Mutating an antibody Fv against histone deacetylase HDT1

The starting design is an antibody Fv modelled against histone deacetylase HDT1 from rosids, possibly just one domain of that protein. Nothing here was measured in the laboratory: structures and binding effects alike are computational predictions.

Target sequence: MEFWGEEVKAGVPTKVKPHAGCLLHLSQAVLGEAKKDKASEPVLLSVKIDGKKFVIATLKSDSIPQWSFDLVFPKEFELSHNWKHGSVYFTGYLSDAVDEPYPFLYFISL

Starting design: VH: QVQLLQSGAELVRPGSSVKISCKASGYSFTGYDMHWVKQRPGQGLEWIGQIMPYNGQTHYNGNFRDKATLTADKSSSTAYMHLSSLTSEDSAVYFCARLLSINRIFDYWGQGTLVTVSA VL: DIQMTQSPASLSVSVGETVTITCRASENIDGFLIWYQQKQGKSPQLLVYAATELTDGVPSRFSGSGSGTQYSLKINSLQSEDFGSYYCQHNLQLPFTFGAGTKLEIK

The two are predicted to dock like this:
Amino acid sequence: MEFWGEEVKAGVPTKVKPHAGCLLHLSQAVLGEAKKDKASEPVLLSVKIDGKKFVIATLKSDSIPQWSFDLVFPKEFELSHNWKHGSVYFTGYLSDAVDEPYPFLYFISL
Amino acid sequence: QVQLLQSGAELVRPGSSVKISCKASGYSFTGYDMHWVKQRPGQGLEWIGQIMPYNGQTHYNGNFRDKATLTADKSSSTAYMHLSSLTSEDSAVYFCARLLSINRIFDYWGQGTLVTVSA
Amino acid sequence: DIQMTQSPASLSVSVGETVTITCRASENIDGFLIWYQQKQGKSPQLLVYAATELTDGVPSRFSGSGSGTQYSLKINSLQSEDFGSYYCQHNLQLPFTFGAGTKLEIK
Repeated sequence: MEFWGEEVKAGVPTKVKPHAGCLLHLSQAVLGEAKKDKASEPVLLSVKIDGKKFVIATLKSDSIPQWSFDLVFPKEFELSHNWKHGSVYFTGYLSDAVDEPYPFLYFISL
Repeated sequence: QVQLLQSGAELVRPGSSVKISCKASGYSFTGYDMHWVKQRPGQGLEWIGQIMPYNGQTHYNGNFRDKATLTADKSSSTAYMHLSSLTSEDSAVYFCARLLSINRIFDYWGQGTLVTVSA
Repeated sequence: DIQMTQSPASLSVSVGETVTITCRASENIDGFLIWYQQKQGKSPQLLVYAATELTDGVPSRFSGSGSGTQYSLKINSLQSEDFGSYYCQHNLQLPFTFGAGTKLEIK
């Protein structure tokens, strides 16, 4: 098991690819520092995988600045958000695919 | 195409039990949680519980813990809900619904099964 | 458990009118809010998730808004196929709970 983290800057969608033979567990997202006059602005977090984009959470600096996930990715995906004023930090871990009890297709929508 | 096909309507007596089926097709049955929802006539929706077909793990709404039992058969791609000790309050349409985990929505629903409990 | 209070319970309106349905959560659900449409005798159909995100195939005359505990579904220029029942649901945490519904009828 290897810890993983990614800063996703404003306007910079970020591709993430798990190492061959590994699964990436997305565990949490947290907003970076916000200007006080923009603290109530909602921030939509998105994942793009297999050409489809999903909003996975909405954060707000003044009420819900972080969100926990239990999402598992066997392949490349793209993280993005619509916050113009800062970064969103995503954290999780990599695990060996042979040790994982869940079907790795659990999160893939057909 | 994804389809959830539920068993037919049931007319049953108070104190009896019923088992409702939900047959999945068009997707990997073990890759998605299955949820069950109750709708009484002219009333809103009530979440009953969930089952993970992969391993049979379940979680129940506390209101249904002594009422409903969820199971799944991987070989037939079918989820089941058993309702026990039926009363008139159990008369409702019951839906199965597939959970899409990435955004936690019910993206596909069964057609519903009407259960009528009549003396 | 989080309680969802939906209003109005029913509306009688004409084609072409604009309709707003509201949903209040008993505690902050921070945009984890879903809207469904249900035709009589059919299962619920997803319209909106994440409070504002229209699902594929939903006409742009539908829109979701709100934050915190207060949410709305707006239908601009109502069409004949829009009549039916509408439900909100939170998906912040288990148990999921639903509003009591809004029945939208032809005047």

H: and L: mark the binder's heavy and light chains, and residues without a prefix belong to the target. Numbering is sequential along each chain.

The Fv sits on a largely hydrophobic surface of strands and neighboring loops. In CDR-H3, H:Ile102 packs against Val47, Phe54 and Ile56, and H:Arg104 against Trp67. H:Tyr54 in CDR-H2 rests on Pro101 and Pro103. In CDR-L1, L:Asp30 hydrogen-bonds to Ser63 and touches Ile64, while L:Phe32 lies on Ala57 and Trp67, a tryptophan also met by L:Leu92 in CDR-L3. Framework residue L:Tyr49 hydrogen-bonds to the backbone of Val55 and packs against that residue, as do L:Ala50 and L:Glu53 in CDR-L2. L:Glu53 also reaches Leu44.

Each variant is compared with the parent sequence, meaning the best design up to that point.

What happens on mutating H:Tyr32 to Phe in CDR-H1?

Result: The mutation is predicted to stabilize the complex, and this variant becomes the parent sequence. Tyrosine only grazed Tyr106 and Ser109, and phenylalanine only grazes Phe107. Dropping a hydroxyl may suit these largely nonpolar surroundings, but such faint contacts do not really explain the gain.

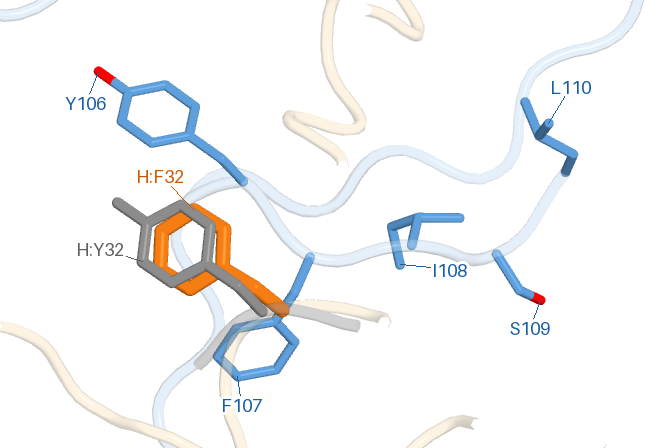
H:Tyr32 to Phe near Tyr106, Phe107 and Ser109, with the old side chain gray, the new one orange and target residues blue. Each close-up shows one of several predicted models, with close polar atoms joined by dashes; the text follows the consensus of the predictions, so the two can differ.

How does L:Gly31 to Phe, in CDR-L1, affect the complex?

Result: This variant is predicted to bind far better and is carried forward. Glycine hardly reached Thr58, whereas the ring packs against Pro42, Thr58, Lys60 and Ile64. It probably covers surface left bare before, including the nonpolar parts of threonine and lysine. Next door, L:Asp30 trades its hydrogen bond to Ser63 for packing on Trp67.

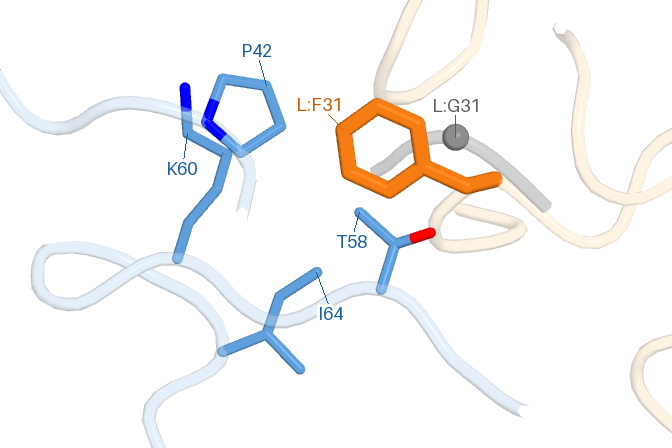
L:Gly31 to Phe among Pro42, Thr58, Lys60 and Ile64.

What follows from pairing H:Leu100 to Glu, in CDR-H3, with L:Tyr49 to His, in the framework?

Result: The pair scores far below the parent sequence, which is kept. No reliable binding pose emerges. The leucine had packed on Phe54, an unlikely partner for a carboxylate, and the shorter histidine may be unable to reproduce tyrosine's hydrogen bond and packing at Val55. Either mutation, or both, could be responsible.

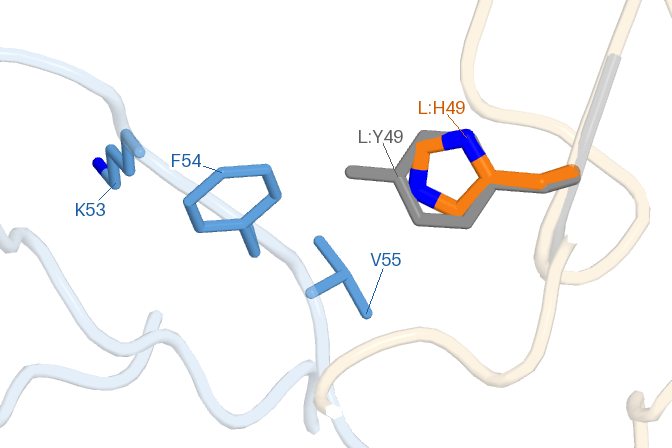
L:Tyr49 to His near Lys53, Phe54 and Val55, with the variant laid onto the earlier design's pose.

How does a variant with H:Ser28 to Arg, in CDR-H1, and L:Phe31 to Gly fare?

Result: It is predicted to bind much worse and is dropped. Arginine just brushes Leu105, where serine had no lasting contact. Glycine gives up the ring's packing, leaving a faint touch on Thr58. The pose shifts, H:Ser101 loses Phe107, and L:Asp30 swaps Trp67 for its former bond to Ser63. Since the ring helped greatly on its own, its removal is the likely main cause.

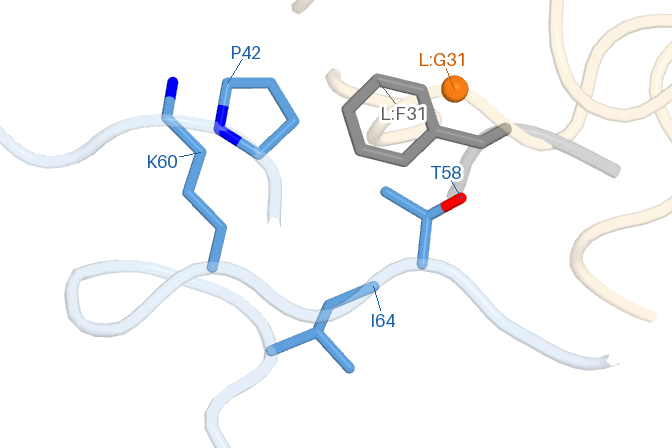
L:Phe31 to Gly beside Pro42, Thr58, Lys60 and Ile64.

What about L:Phe31 to Val?

Result: Valine is predicted to destabilize the complex severely, so phenylalanine stays. The variant cannot be placed on the target with confidence. A short, branched side chain probably cannot span the patch from Pro42 to Ile64, although reach is not the whole explanation, because glycine did allow a pose.

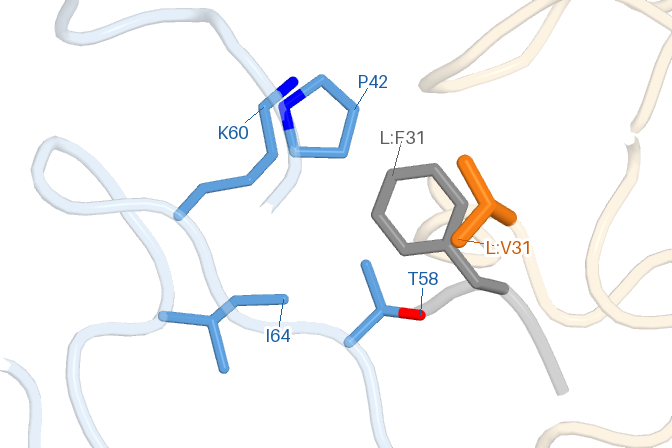
L:Phe31 to Val with Pro42, Thr58, Lys60 and Ile64.

What is the effect of H:Gly31 to Asp, in CDR-H1, together with L:Phe32 to Arg, in CDR-L1?

Result: The variant scores below the parent sequence and is set aside. Glycine skimmed Phe104, Leu105 and Phe107, while aspartate skims only Phe107. Arginine keeps the contact with Trp67 but loses Ala57. H:Ile102 gains Tyr106, but H:Ser101 leaves Phe107 and L:Ala50 leaves Val55. Both mutations bring charge to nonpolar surfaces, a plausible cost that cannot be divided between them.

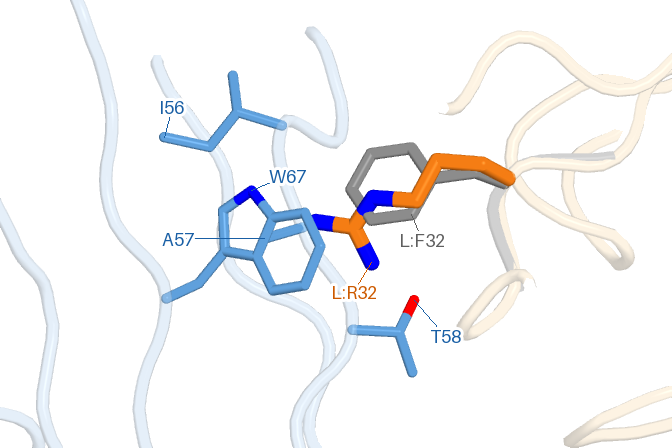
L:Phe32 to Arg near Ile56, Ala57, Thr58 and Trp67.

How does H:Leu100 to Phe compare?

Result: Predicted binding is about the same, and leucine is retained. Both side chains pack on Phe54. The pose shifts, however, and H:Ile102 gains Ile49 while losing Val47 and Ile56. The larger ring seems to rearrange the hydrophobic packing without improving it.

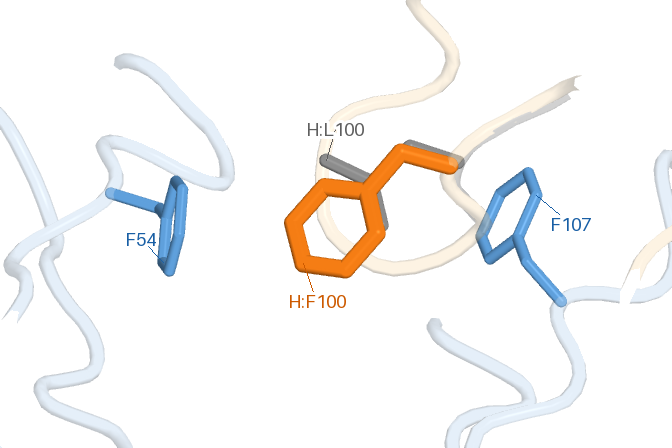
H:Leu100 to Phe beside Phe54 and Phe107.

What comes of combining H:Ser101 to Val, in CDR-H3, with L:Tyr49 to Leu?

Result: The combination scores about level with the parent sequence and is not adopted. Serine packed on Phe107, whereas valine merely grazes Leu71. Leucine cannot make tyrosine's hydrogen bond and scarcely meets Val55, which L:Glu53 also loses. These losses leave the even outcome unexplained, but they suggest that the hydrogen bond is not indispensable.

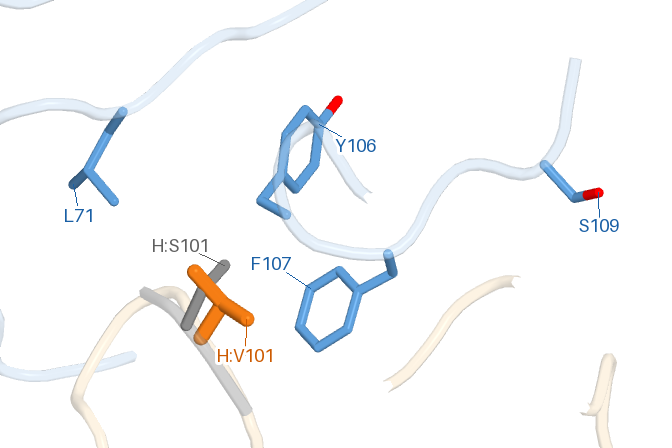
H:Ser101 to Val near Leu71, Tyr106, Phe107 and Ser109.

What does H:Ser28 to His do?

Result: It is predicted to leave stability essentially unchanged, so serine remains. Neither residue holds a contact with the target, which fits a position outside the main interface.

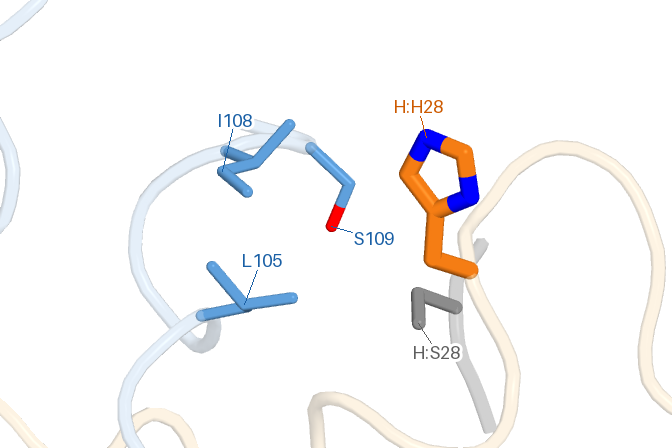
H:Ser28 to His, shown with Leu105, Ile108 and Ser109.

How do H:Ser28 to Ile and H:Ile102 to Leu perform together?

Result: This variant is predicted to bind worse, and the parent sequence stands. H:Ile28 makes no stable contact. H:Leu102 keeps Phe54, Ile56 and Phe73 and adds Leu71, but lacks isoleucine's contacts with Val47 and Phe107. H:Ser101 also loses Phe107, and L:Phe32 loses Ala57. Loosened packing may be the cost, though neither mutation can be singled out.

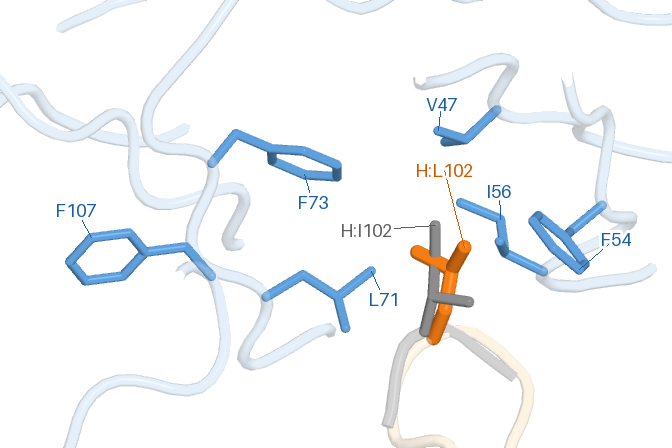
H:Ile102 to Leu among Val47, Phe54, Ile56, Leu71, Phe73 and Phe107.

What happens with H:Asn103 to Ile, in CDR-H3, plus L:Phe31 to Tyr?

Result: Together they are predicted to stabilize the complex, giving a new parent sequence. Asparagine lightly touched Phe54 and Val55, while isoleucine packs against Phe54 and Ile56. Tyrosine keeps the ring's contacts with Thr58, Lys60 and Ile64, though not Pro42. Replacing an amide with a hydrocarbon on a nonpolar strand is a plausible benefit, but the credit belongs to the pair.

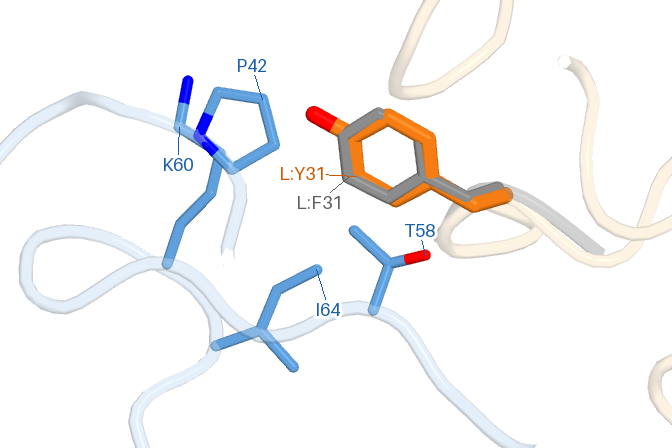
L:Phe31 to Tyr beside Pro42, Thr58, Lys60 and Ile64.

Where does L:Tyr31 to Met leave the design?

Result: Methionine scores below the parent sequence, so tyrosine is kept. Packing on Thr58 survives, but Lys60 and Ile64 are lost. Taken with glycine and valine, this suggests that the patch favors a broad, flat ring and that hydrophobicity alone is not enough.

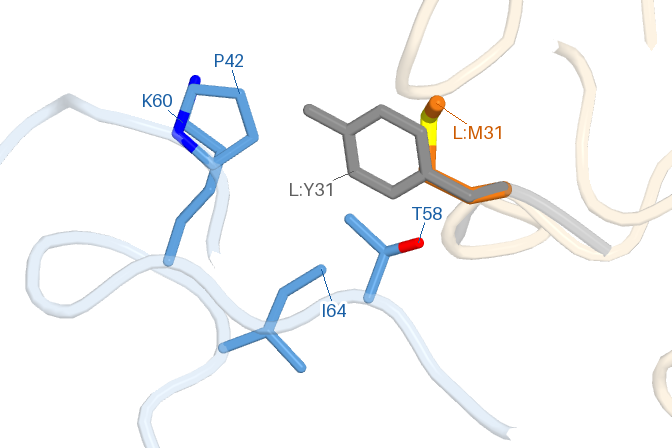
L:Tyr31 to Met with Pro42, Thr58, Lys60 and Ile64.

How does the complex respond to H:Arg104 to Asn in CDR-H3?

Result: The variant is predicted to bind about equally well and is not carried forward. Although arginine met Trp67 in the starting design, it has no persistent target contact in the parent sequence, and neither does asparagine. A salt bridge appears between L:Asp56 and Lys52, without evident net benefit.

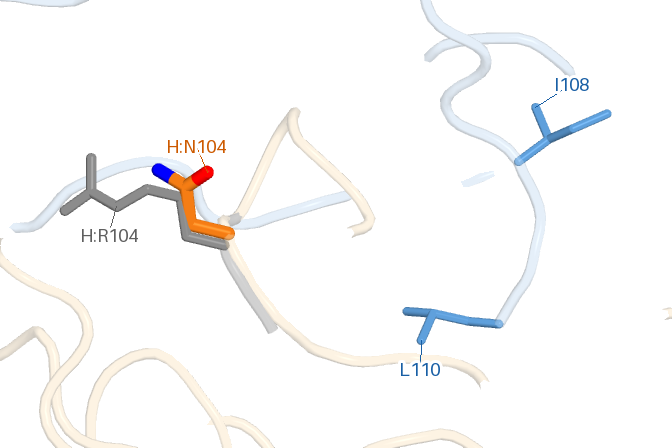
H:Arg104 to Asn, shown with Ile108 and Leu110.

What does H:Ile102 to Leu do on its own?

Result: It scores about even with the parent sequence, and isoleucine stays. Leucine retains Phe54, Ile56 and Phe73, exchanging Val47 for Leu71 and Phe107, and the L:Asp56 salt bridge to Lys52 appears again. This cluster seems to accept either isomer. The earlier loss may therefore have involved H:Ile28 or the different parent sequence.

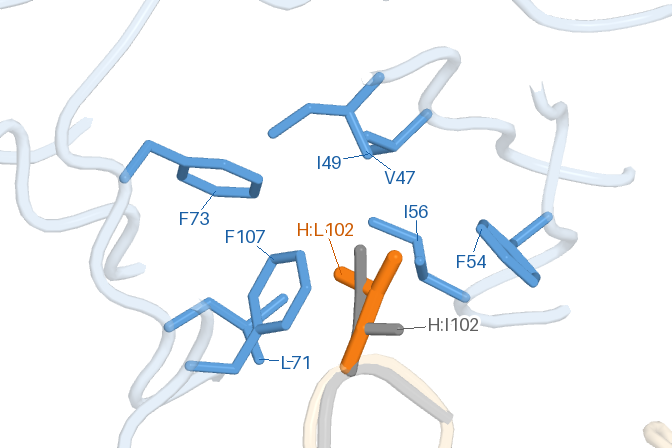
H:Ile102 to Leu among Val47, Phe54, Ile56, Leu71, Phe73 and Phe107.

And H:Phe32 to Met?

Result: Little change in binding is predicted, so phenylalanine remains. The ring only brushed Leu105 in the parent sequence, while methionine packs on Tyr106. Either nonpolar side chain appears acceptable here, and the closer contact brings no clear advantage.

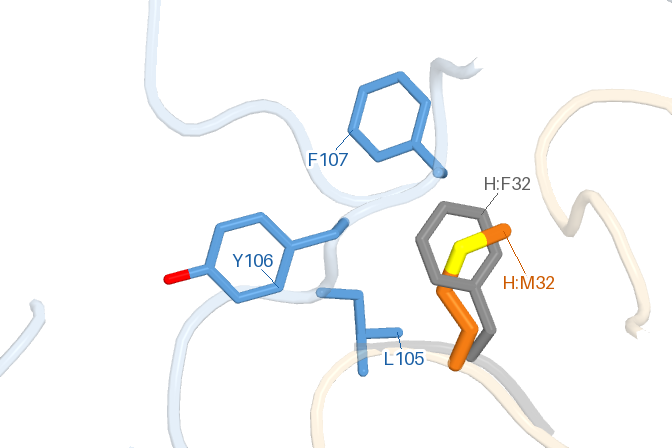
H:Phe32 to Met near Leu105, Tyr106 and Phe107.

What is the outcome of H:Arg104 to Pro?

Result: Proline is predicted to destabilize the complex and is discarded. Neither side chain steadily touches the target, so contacts offer no explanation. Because asparagine was tolerated, the cost may come from proline's constrained backbone and missing amide hydrogen disturbing CDR-H3.

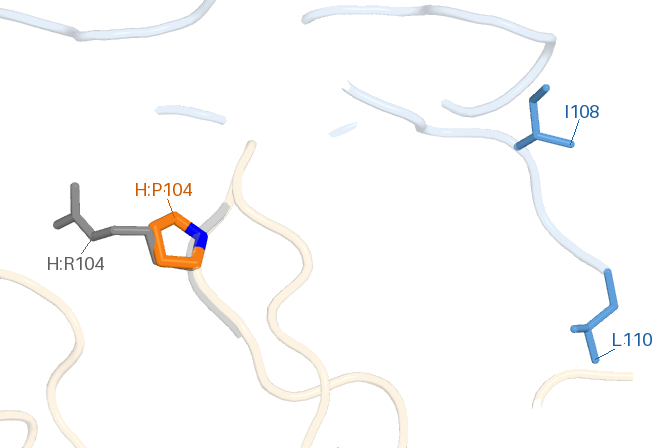
H:Arg104 to Pro, shown with Ile108 and Leu110.

How does H:Ile103 to His fare?

Result: It scores far below the parent sequence, which stays in place. No dependable pose is found. A rigid, polar ring may fit poorly where isoleucine packed on Phe54 and Ile56. The smaller asparagine allowed a pose, so size and shape probably matter along with polarity.

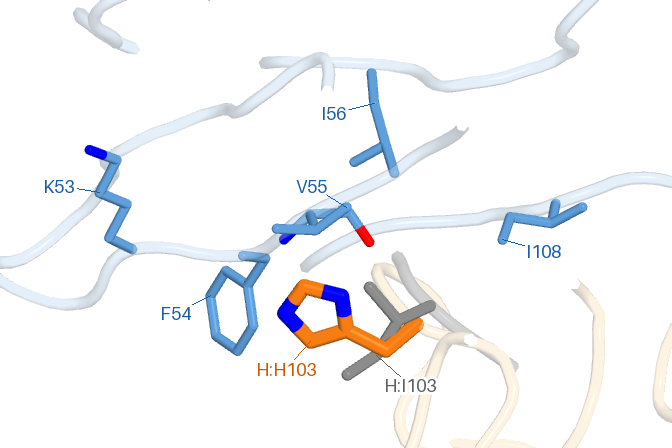
H:Ile103 to His near Phe54, Val55 and Ile56, with the variant laid onto the earlier design's pose.

What follows from H:Asn55 to Thr, in CDR-H2, alongside H:Ile102 to Phe?

Result: The pair is predicted to bind worse and is not kept. Threonine loses asparagine's faint touch on Tyr102. Phenylalanine holds Phe54 and Ile56 but exchanges Val47 and Phe73 for Leu71 and Tyr106. Farther away, H:Tyr54 loses Pro101 and L:Tyr31 loses Lys60. The ring may be too bulky for this cluster, although its effect is not isolated.

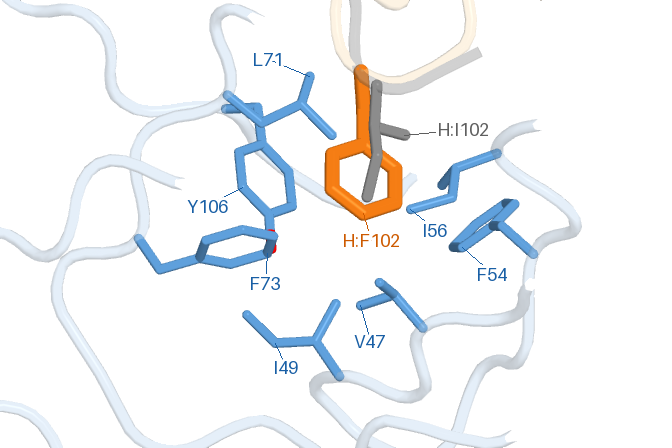
H:Ile102 to Phe among Val47, Phe54, Ile56, Leu71, Phe73 and Tyr106.

The best design overall differs from the start by H:Tyr32 to Phe, H:Asn103 to Ile and L:Gly31 to Tyr, reached by way of phenylalanine. It is predicted to bind far better than the starting design, and its interface is modelled with confidence.

Final design: VH: QVQLLQSGAELVRPGSSVKISCKASGYSFTGFDMHWVKQRPGQGLEWIGQIMPYNGQTHYNGNFRDKATLTADKSSSTAYMHLSSLTSEDSAVYFCARLLSIIRIFDYWGQGTLVTVSA VL: DIQMTQSPASLSVSVGETVTITCRASENIDYFLIWYQQKQGKSPQLLVYAATELTDGVPSRFSGSGSGTQYSLKINSLQSEDFGSYYCQHNLQLPFTFGAGTKLEIK

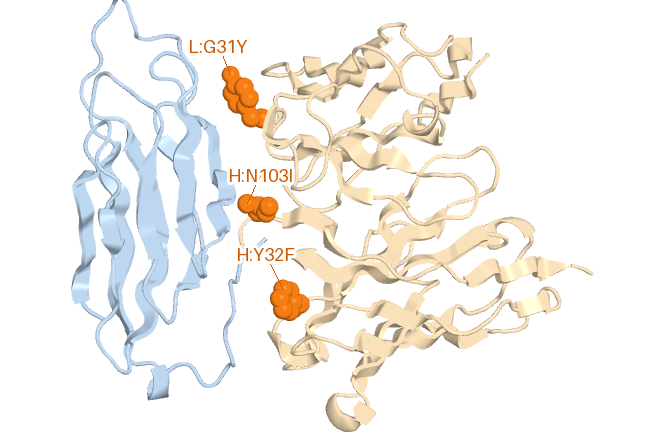
The whole final complex, with the target pale blue, the binder pale orange and side chains that differ from the start as orange spheres.

The predictions favor an aromatic ring at L:31, lying over Thr58, Lys60 and Ile64. They also favor hydrophobic CDR-H3 side chains on the target's strands: Leu or Phe at H:100 against Phe54, Ile or Leu at H:102 in the cluster around Phe54, Ile56 and Phe73, and Ile at H:103 against Phe54 and Ile56. At H:32, Phe is preferred to Tyr, and Met does about as well as Phe.

Around this core, the modelled interface rests on L:Asp30, L:Phe32 and L:Leu92 at Trp67, and on L:Tyr49, L:Ala50 and L:Glu53 at Val55. H:Tyr54 packs along Pro101, Tyr102 and Pro103 and hydrogen-bonds to the Pro101 backbone.

The predictions argue against Gly, Val or Met at L:31, His at H:103 and Pro at H:104. Less certainly, because these mutations came in pairs, they disfavor Phe at H:102 and new charges facing the target's nonpolar surface.